Engineer: The target is dihydropteroate synthase from an unclassified Methanothrix, possibly just one domain: MGVGEGGSRALGGKGSFRTLAVRGLTSMEAIVIKQEMLARGGDAAIPMGALRCDPGEMEILILGTLTQIQGLIKNLMGQPFQLPAVARAIGEALERLEDPKRYW

The starting minibinder is: SRPFEVREIPDEELAEVFGRFFNDGAPIRYKIPKELAAAQVAALESGGKFEVTVTPDDDDEDLDIIEVRFRRN

Analyst: Every structure and binding outcome discussed here is computationally predicted, not measured.

Engineer: What does Arg2Pro + Phe4Arg + Glu45Leu do to the binder?

Analyst: Predicted affinity is about the same, so the parent sequence stays. Pro2 gives up a hydrogen bond to the target's Gly24 backbone and a salt bridge to Glu29. Arg4 takes over both, perhaps offsetting its reduced hydrophobic packing. Helix position 45 makes no lasting contact either way.

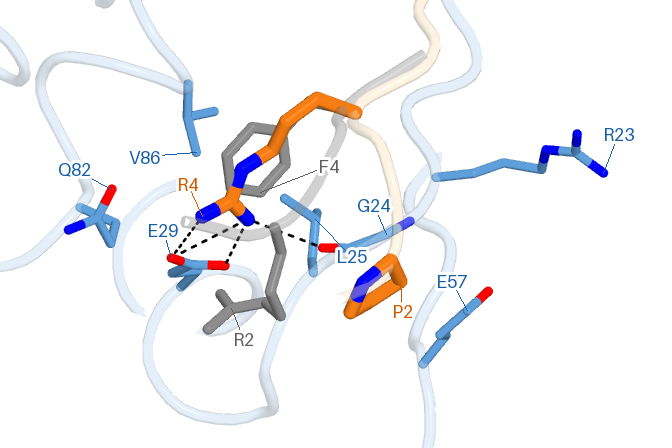
Phe4Arg and Arg2Pro near target Gly24 and Glu29, with old side chains gray, new ones orange and target residues blue. Here and below, any dashes link polar atoms that lie close in one sampled model; a bond that most other predictions lack is treated as absent in the text.

Engineer: And Leu14Ser + Asn23Phe + Lys31Val?

Analyst: The calculation strongly disfavors it. Ser14, in the binder's first helix, loses leucine's packing on target Thr19, and loop residue Phe23 loses asparagine's contact with Met48. Val31 only grazes the target, as lysine does. Either loss could contribute.

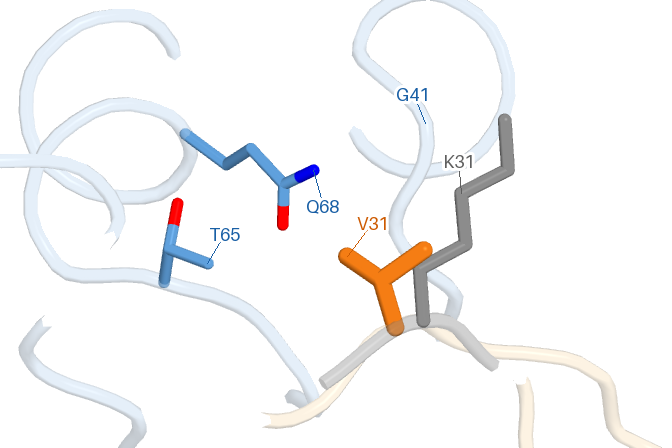
Lys31Val with target Gly41, Thr65 and Gln68.

Engineer: How does Glu8Gln + Phe18Ile + Ile32Trp fare?

Analyst: The modelled interaction gets weaker. Gln8 still rests on the target's Leu20 and Leu97, while Ile18 keeps Leu61 but loses Leu63, which Trp32 now reaches. The binder shifts, and its Val6 loses contact with target Leu20 and Arg96. Tryptophan's bulk may be responsible, but no substitution is isolated.

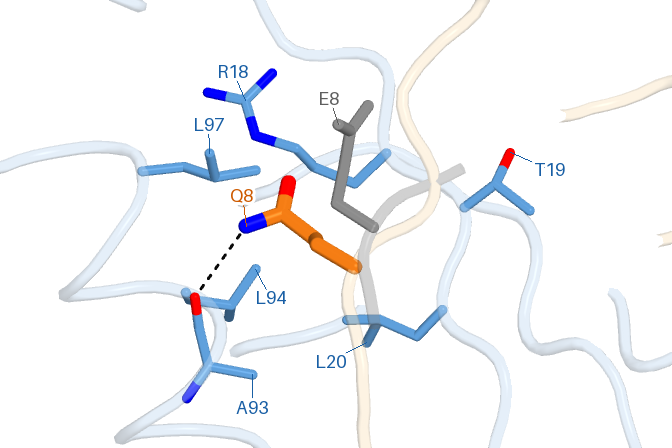
Glu8Gln with target Leu20 and Leu97.

Engineer: What about Glu5Pro + Phe21Met + Pro33Ser?

Analyst: Predicted affinity is lower. In the binder's first strand, Pro5 keeps a backbone hydrogen bond with target Arg23 but cannot form glutamate's salt bridge. Ser33 gives up proline's packing on the target's Gly15 and Thr65. Met21 preserves phenylalanine's contacts, making the other changes likelier causes.

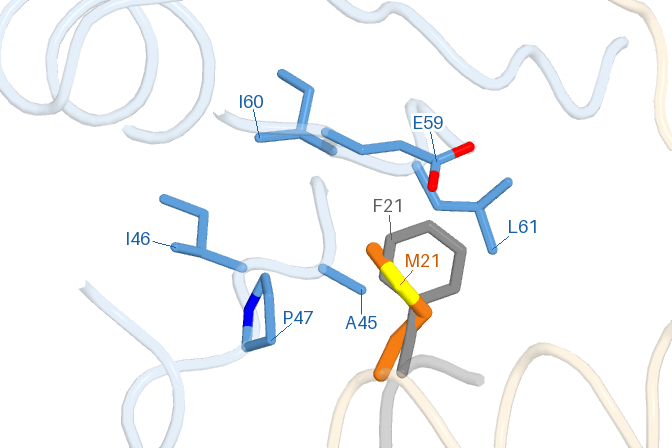
Phe21Met with target Ala45, Pro47 and Leu61.

Engineer: Suppose the variant is Arg2Ser + Gln40Tyr?

Analyst: It is disfavored by the calculation. Ser2 loses arginine's bonds to target Gly24 and Glu29, and this time nothing replaces them, which may explain the drop. Tyr40, in the second helix, lies against target Phe17 as glutamine does.

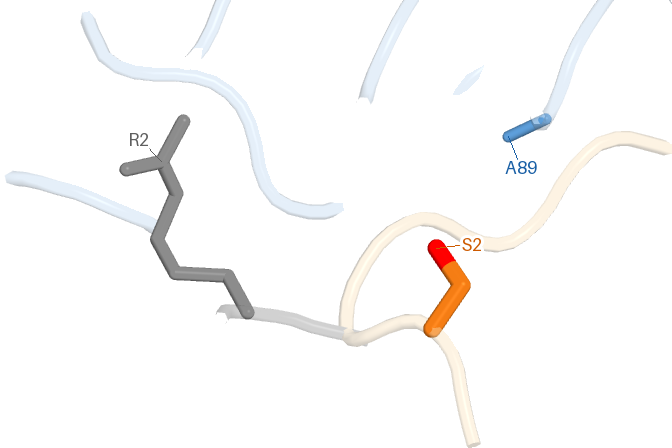
Arg2Ser near target Ala89, with the old binder superimposed on the new pose.

Engineer: What happens with Phe4Arg + Val6Ile + Tyr30Phe?

Analyst: The modelled interaction weakens. Arg4 again bonds to target Gly24 and Glu29, at the expense of packing on Leu25, Gln82 and Ala85. Ile6 loses the target's Leu20 and Arg96, suggesting that valine's smaller size fits this hydrophobic patch better. Phe30 retains tyrosine's contacts.

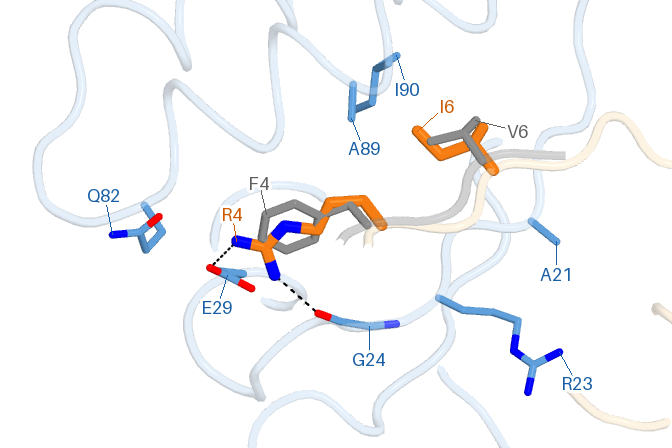
Phe4Arg and Val6Ile with target Gly24, Glu29, Ala89 and Ile90.

Engineer: And Phe4Tyr + Ile28Leu + Lys31Gly?

Analyst: Predicted affinity is higher, and this becomes the parent sequence. Tyr4 keeps most of the ring's packing and adds a hydrogen bond to target Glu29. In the second strand, Leu28 settles on the target's Ala45 and Leu63, which isoleucine only brushes, and Gly31 forms a backbone hydrogen bond with Gly41. Any of these could help.

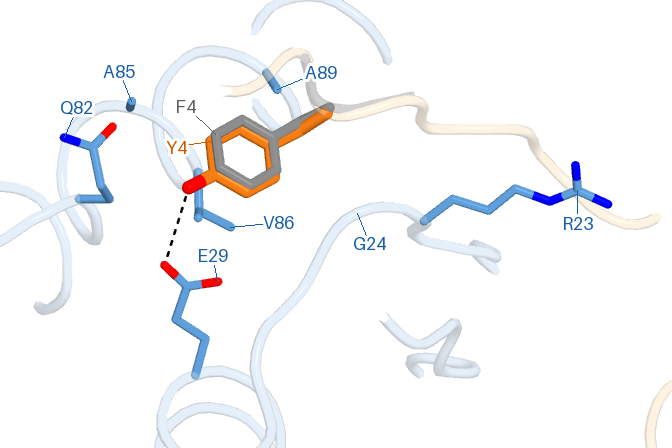
Phe4Tyr with target Gly24, Glu29, Ala85 and Val86.

Engineer: From there, what does Leu28Lys + Ile32Phe do?

Analyst: The modelled interaction gets much weaker. Phe32 stays against target Phe17, but Lys28 leaves Ala45 and Leu63. A charged side chain probably suits that nonpolar surface poorly.

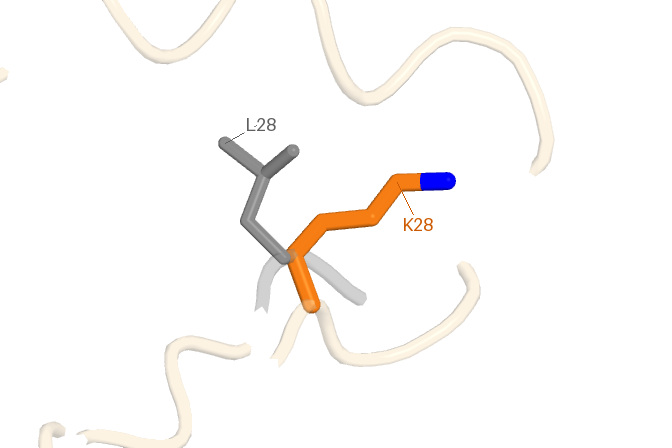
Leu28Lys, with the old binder superimposed on the new pose.

Engineer: How about Val6Ala + Leu28Arg + Leu36Gly?

Analyst: Predicted affinity is far lower. Ala6 keeps its packing on target Ala89 but falls short of Leu20, Val22, Ile90 and Ala93. Arg28 abandons leucine's patch, as lysine does, and the binder's second strand loses hydrogen bonds to target Gly41 and Asp43. Gly36 removes only glancing contacts, though glycine may loosen its helix.

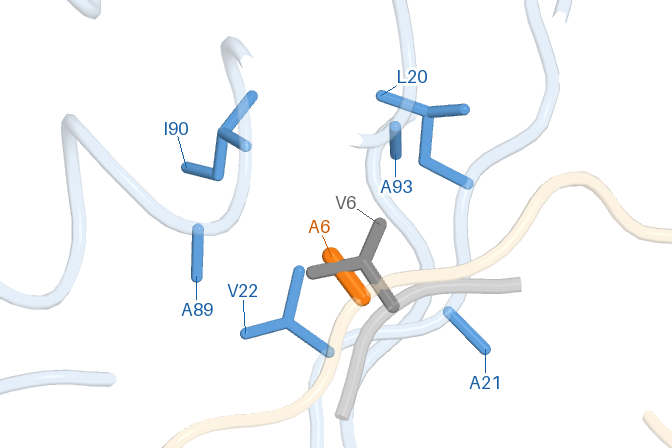
Val6Ala with target Leu20, Val22, Ala89 and Ile90.

Engineer: What comes of Arg2Met + Pro27Ile + Tyr30Asp?

Analyst: This variant is heavily disfavored by the calculation. Asp30 loses tyrosine's packing on target Phe17, Gly42, Asp43 and Leu63, and Asp43 might repel it. The binder shifts, and Ile27's new contacts with target Lys34, Ile46, Met48 and Leu51 apparently cannot compensate. Met2 makes no lasting contact, but Arg2 makes little in this parent sequence.

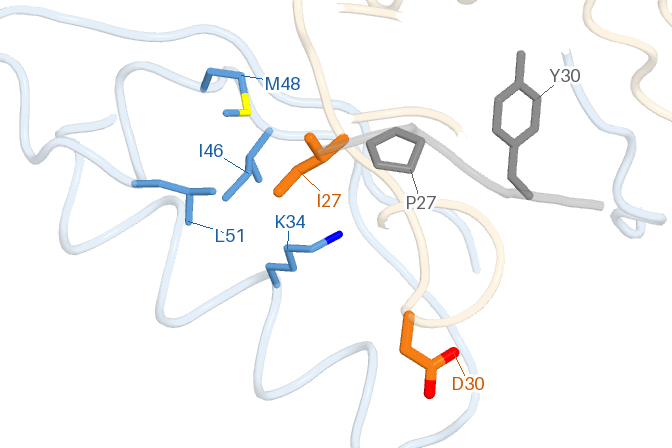
Tyr30Asp and Pro27Ile with target Lys34, Ile46, Met48 and Leu51, the old binder superimposed on the new pose.

Engineer: And Tyr4Arg + Tyr30Phe?

Analyst: The calculation strongly disfavors it and cannot place the binder reliably. Tyr4's ring packing and Tyr30's hydroxyl are gone, but without a trustworthy structure, contacts cannot explain the result.

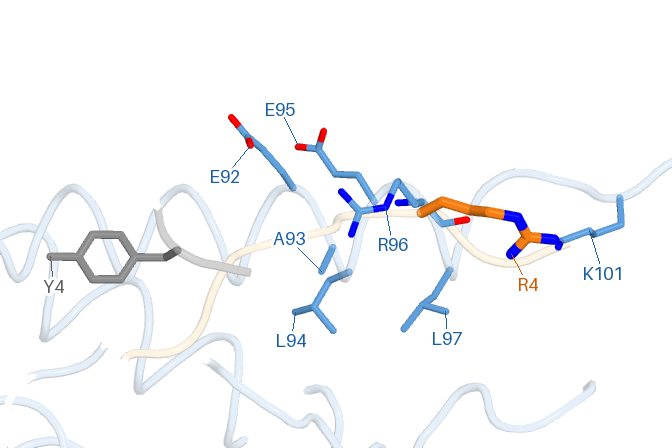
Tyr4Arg near target residues Glu92 to Leu97, with the variant superimposed on the earlier design's pose.

Engineer: What is the effect of Phe18Leu + Pro33Leu?

Analyst: Predicted affinity falls sharply. Leu18 keeps target Leu61 but not Leu63, and Leu33 loses proline's contact with Phe17. The binder shifts, and its Tyr30 sheds most of its packing. Proline's rigidity may help position that strand.

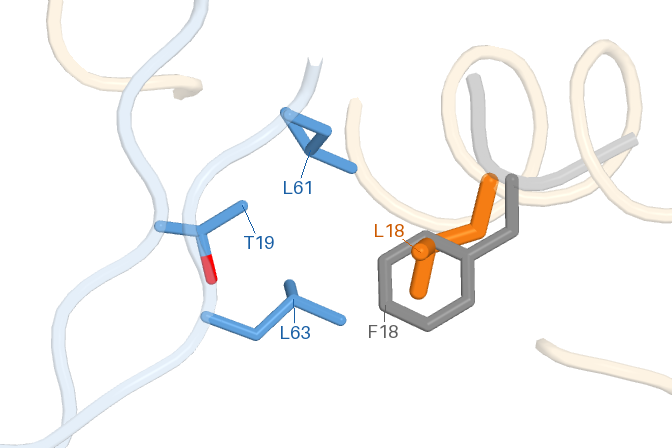
Phe18Leu with target Thr19, Leu61 and Leu63.

Engineer: What about Ile9Lys + Phe21Val?

Analyst: The modelled interaction is weaker. Lys9 keeps its backbone pairing with target Thr19 but trades packing there for Leu61, bringing a charge near nonpolar residues. Val21 exchanges the target's Leu61 for Ile46. These modest changes offer no clear explanation.

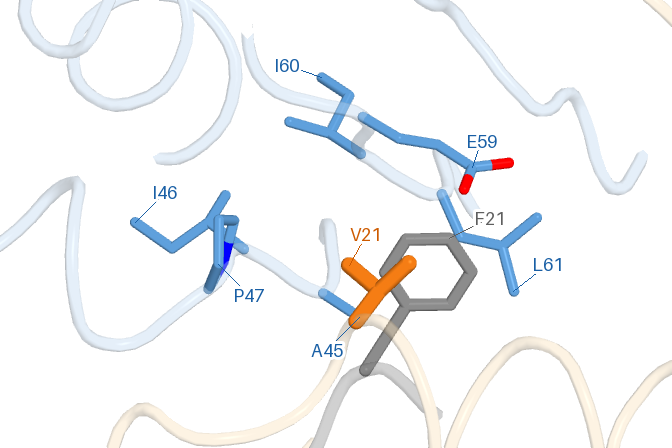
Phe21Val with target Ala45, Ile46, Glu59 and Leu61.

Engineer: And Tyr4Trp + Glu8Arg + Leu14Gln?

Analyst: Predicted affinity drops. Trp4 hydrogen-bonds to the target's Gly24 backbone instead of Glu29, and loses Leu25. Arg8 retains its packing but sits near target Arg18, where like charges may repel. Gln14 replaces packing on target Thr19 with a hydrogen bond.

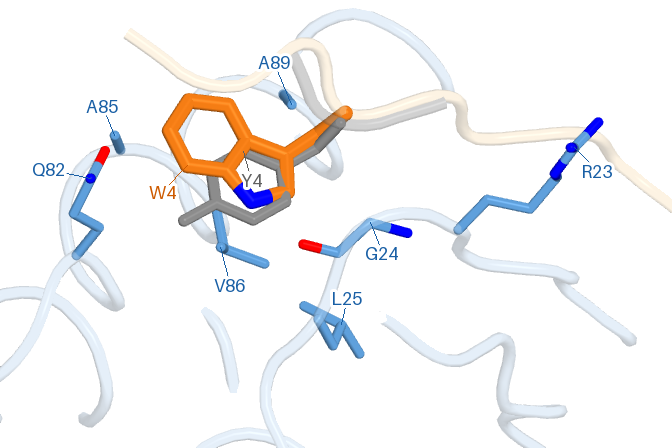
Tyr4Trp with target Gly24, Leu25 and Val86.

Engineer: How does Ala26Val + Gln40His do?

Analyst: It is favored by the calculation and becomes the parent sequence. His40 lies against target Phe17, which glutamine only skims in the preceding parent. Loop position 26 makes no lasting contact either way. Ring packing may help, although Tyr40 also makes that contact in a disfavored variant.

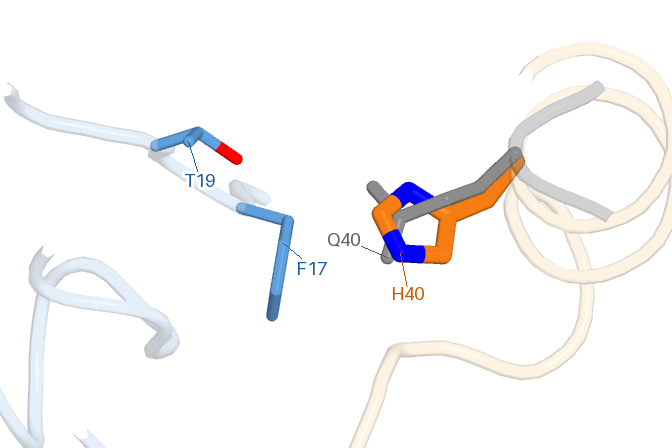
Gln40His with target Phe17 and Thr19.

Engineer: And Phe18Val + Phe21Asn + Phe22Met?

Analyst: The modelled interaction gets stronger, so these substitutions are kept. Asn21 gives up packing on target Ile60 and Leu61 but hydrogen-bonds to Glu59 and, backbone to backbone, to Ile46. These bonds may explain the gain. Met22 makes only light contact. Val18 loses target Leu63, just as isoleucine and leucine do, so that loss alone is unlikely to explain their outcomes.

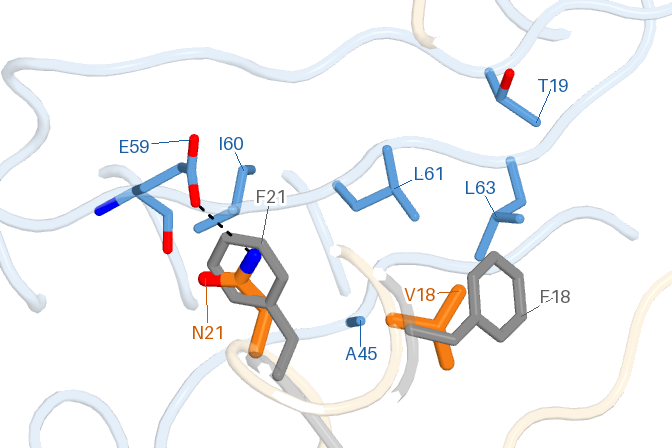
Phe21Asn and Phe18Val with target Ala45, Glu59, Leu61 and Leu63.

Engineer: Which design is best overall?

Analyst: That last variant, with a confidently modelled interface and far higher predicted affinity than the start. It carries Phe4Tyr + Phe18Val + Phe21Asn + Phe22Met + Ala26Val + Ile28Leu + Lys31Gly + Gln40His, giving: SRPYEVREIPDEELAEVVGRNMNDGVPLRYGIPKELAAAHVAALESGGKFEVTVTPDDDDEDLDIIEVRFRRN

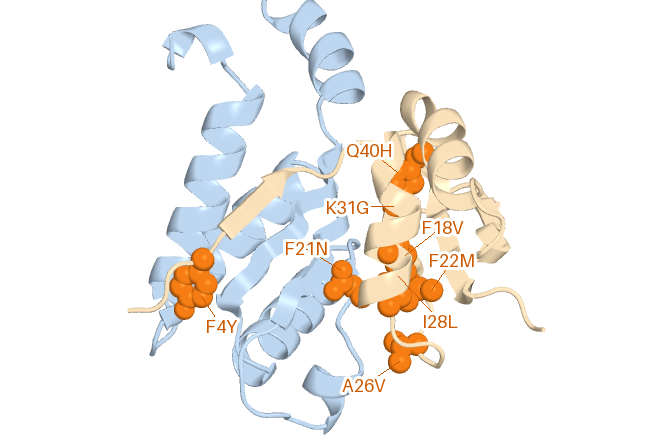
The final complex, with the target pale blue, the binder pale orange and side chains changed from the start as orange spheres.

Engineer: So what does this target want from a binder?

Analyst: The predictions favor backbone pairing from binder positions 5, 7 and 9 to target Arg23, Ala21 and Thr19. Alongside it, binder Arg2 supplies positive charge near target Glu29, Tyr4 combines ring packing with a hydrogen bond, and Val6 fills a hydrophobic patch.

In the binder's first helix, they favor nonpolar residues at 14, 17 and 18 against target Thr19 and Leu61, with polar Asn21 facing Glu59. Further along, they favor binder Leu28 on target Ala45 and Leu63, Gly31 pairing with Gly41, and binder Tyr30, Ile32, Pro33, Leu36 and His40 around target Phe17.

They argue against charge at binder positions 28 and 30, positive charge at 8, resizing Val6 and replacing Pro33. Since every variant combines substitutions, each individual preference remains an inference.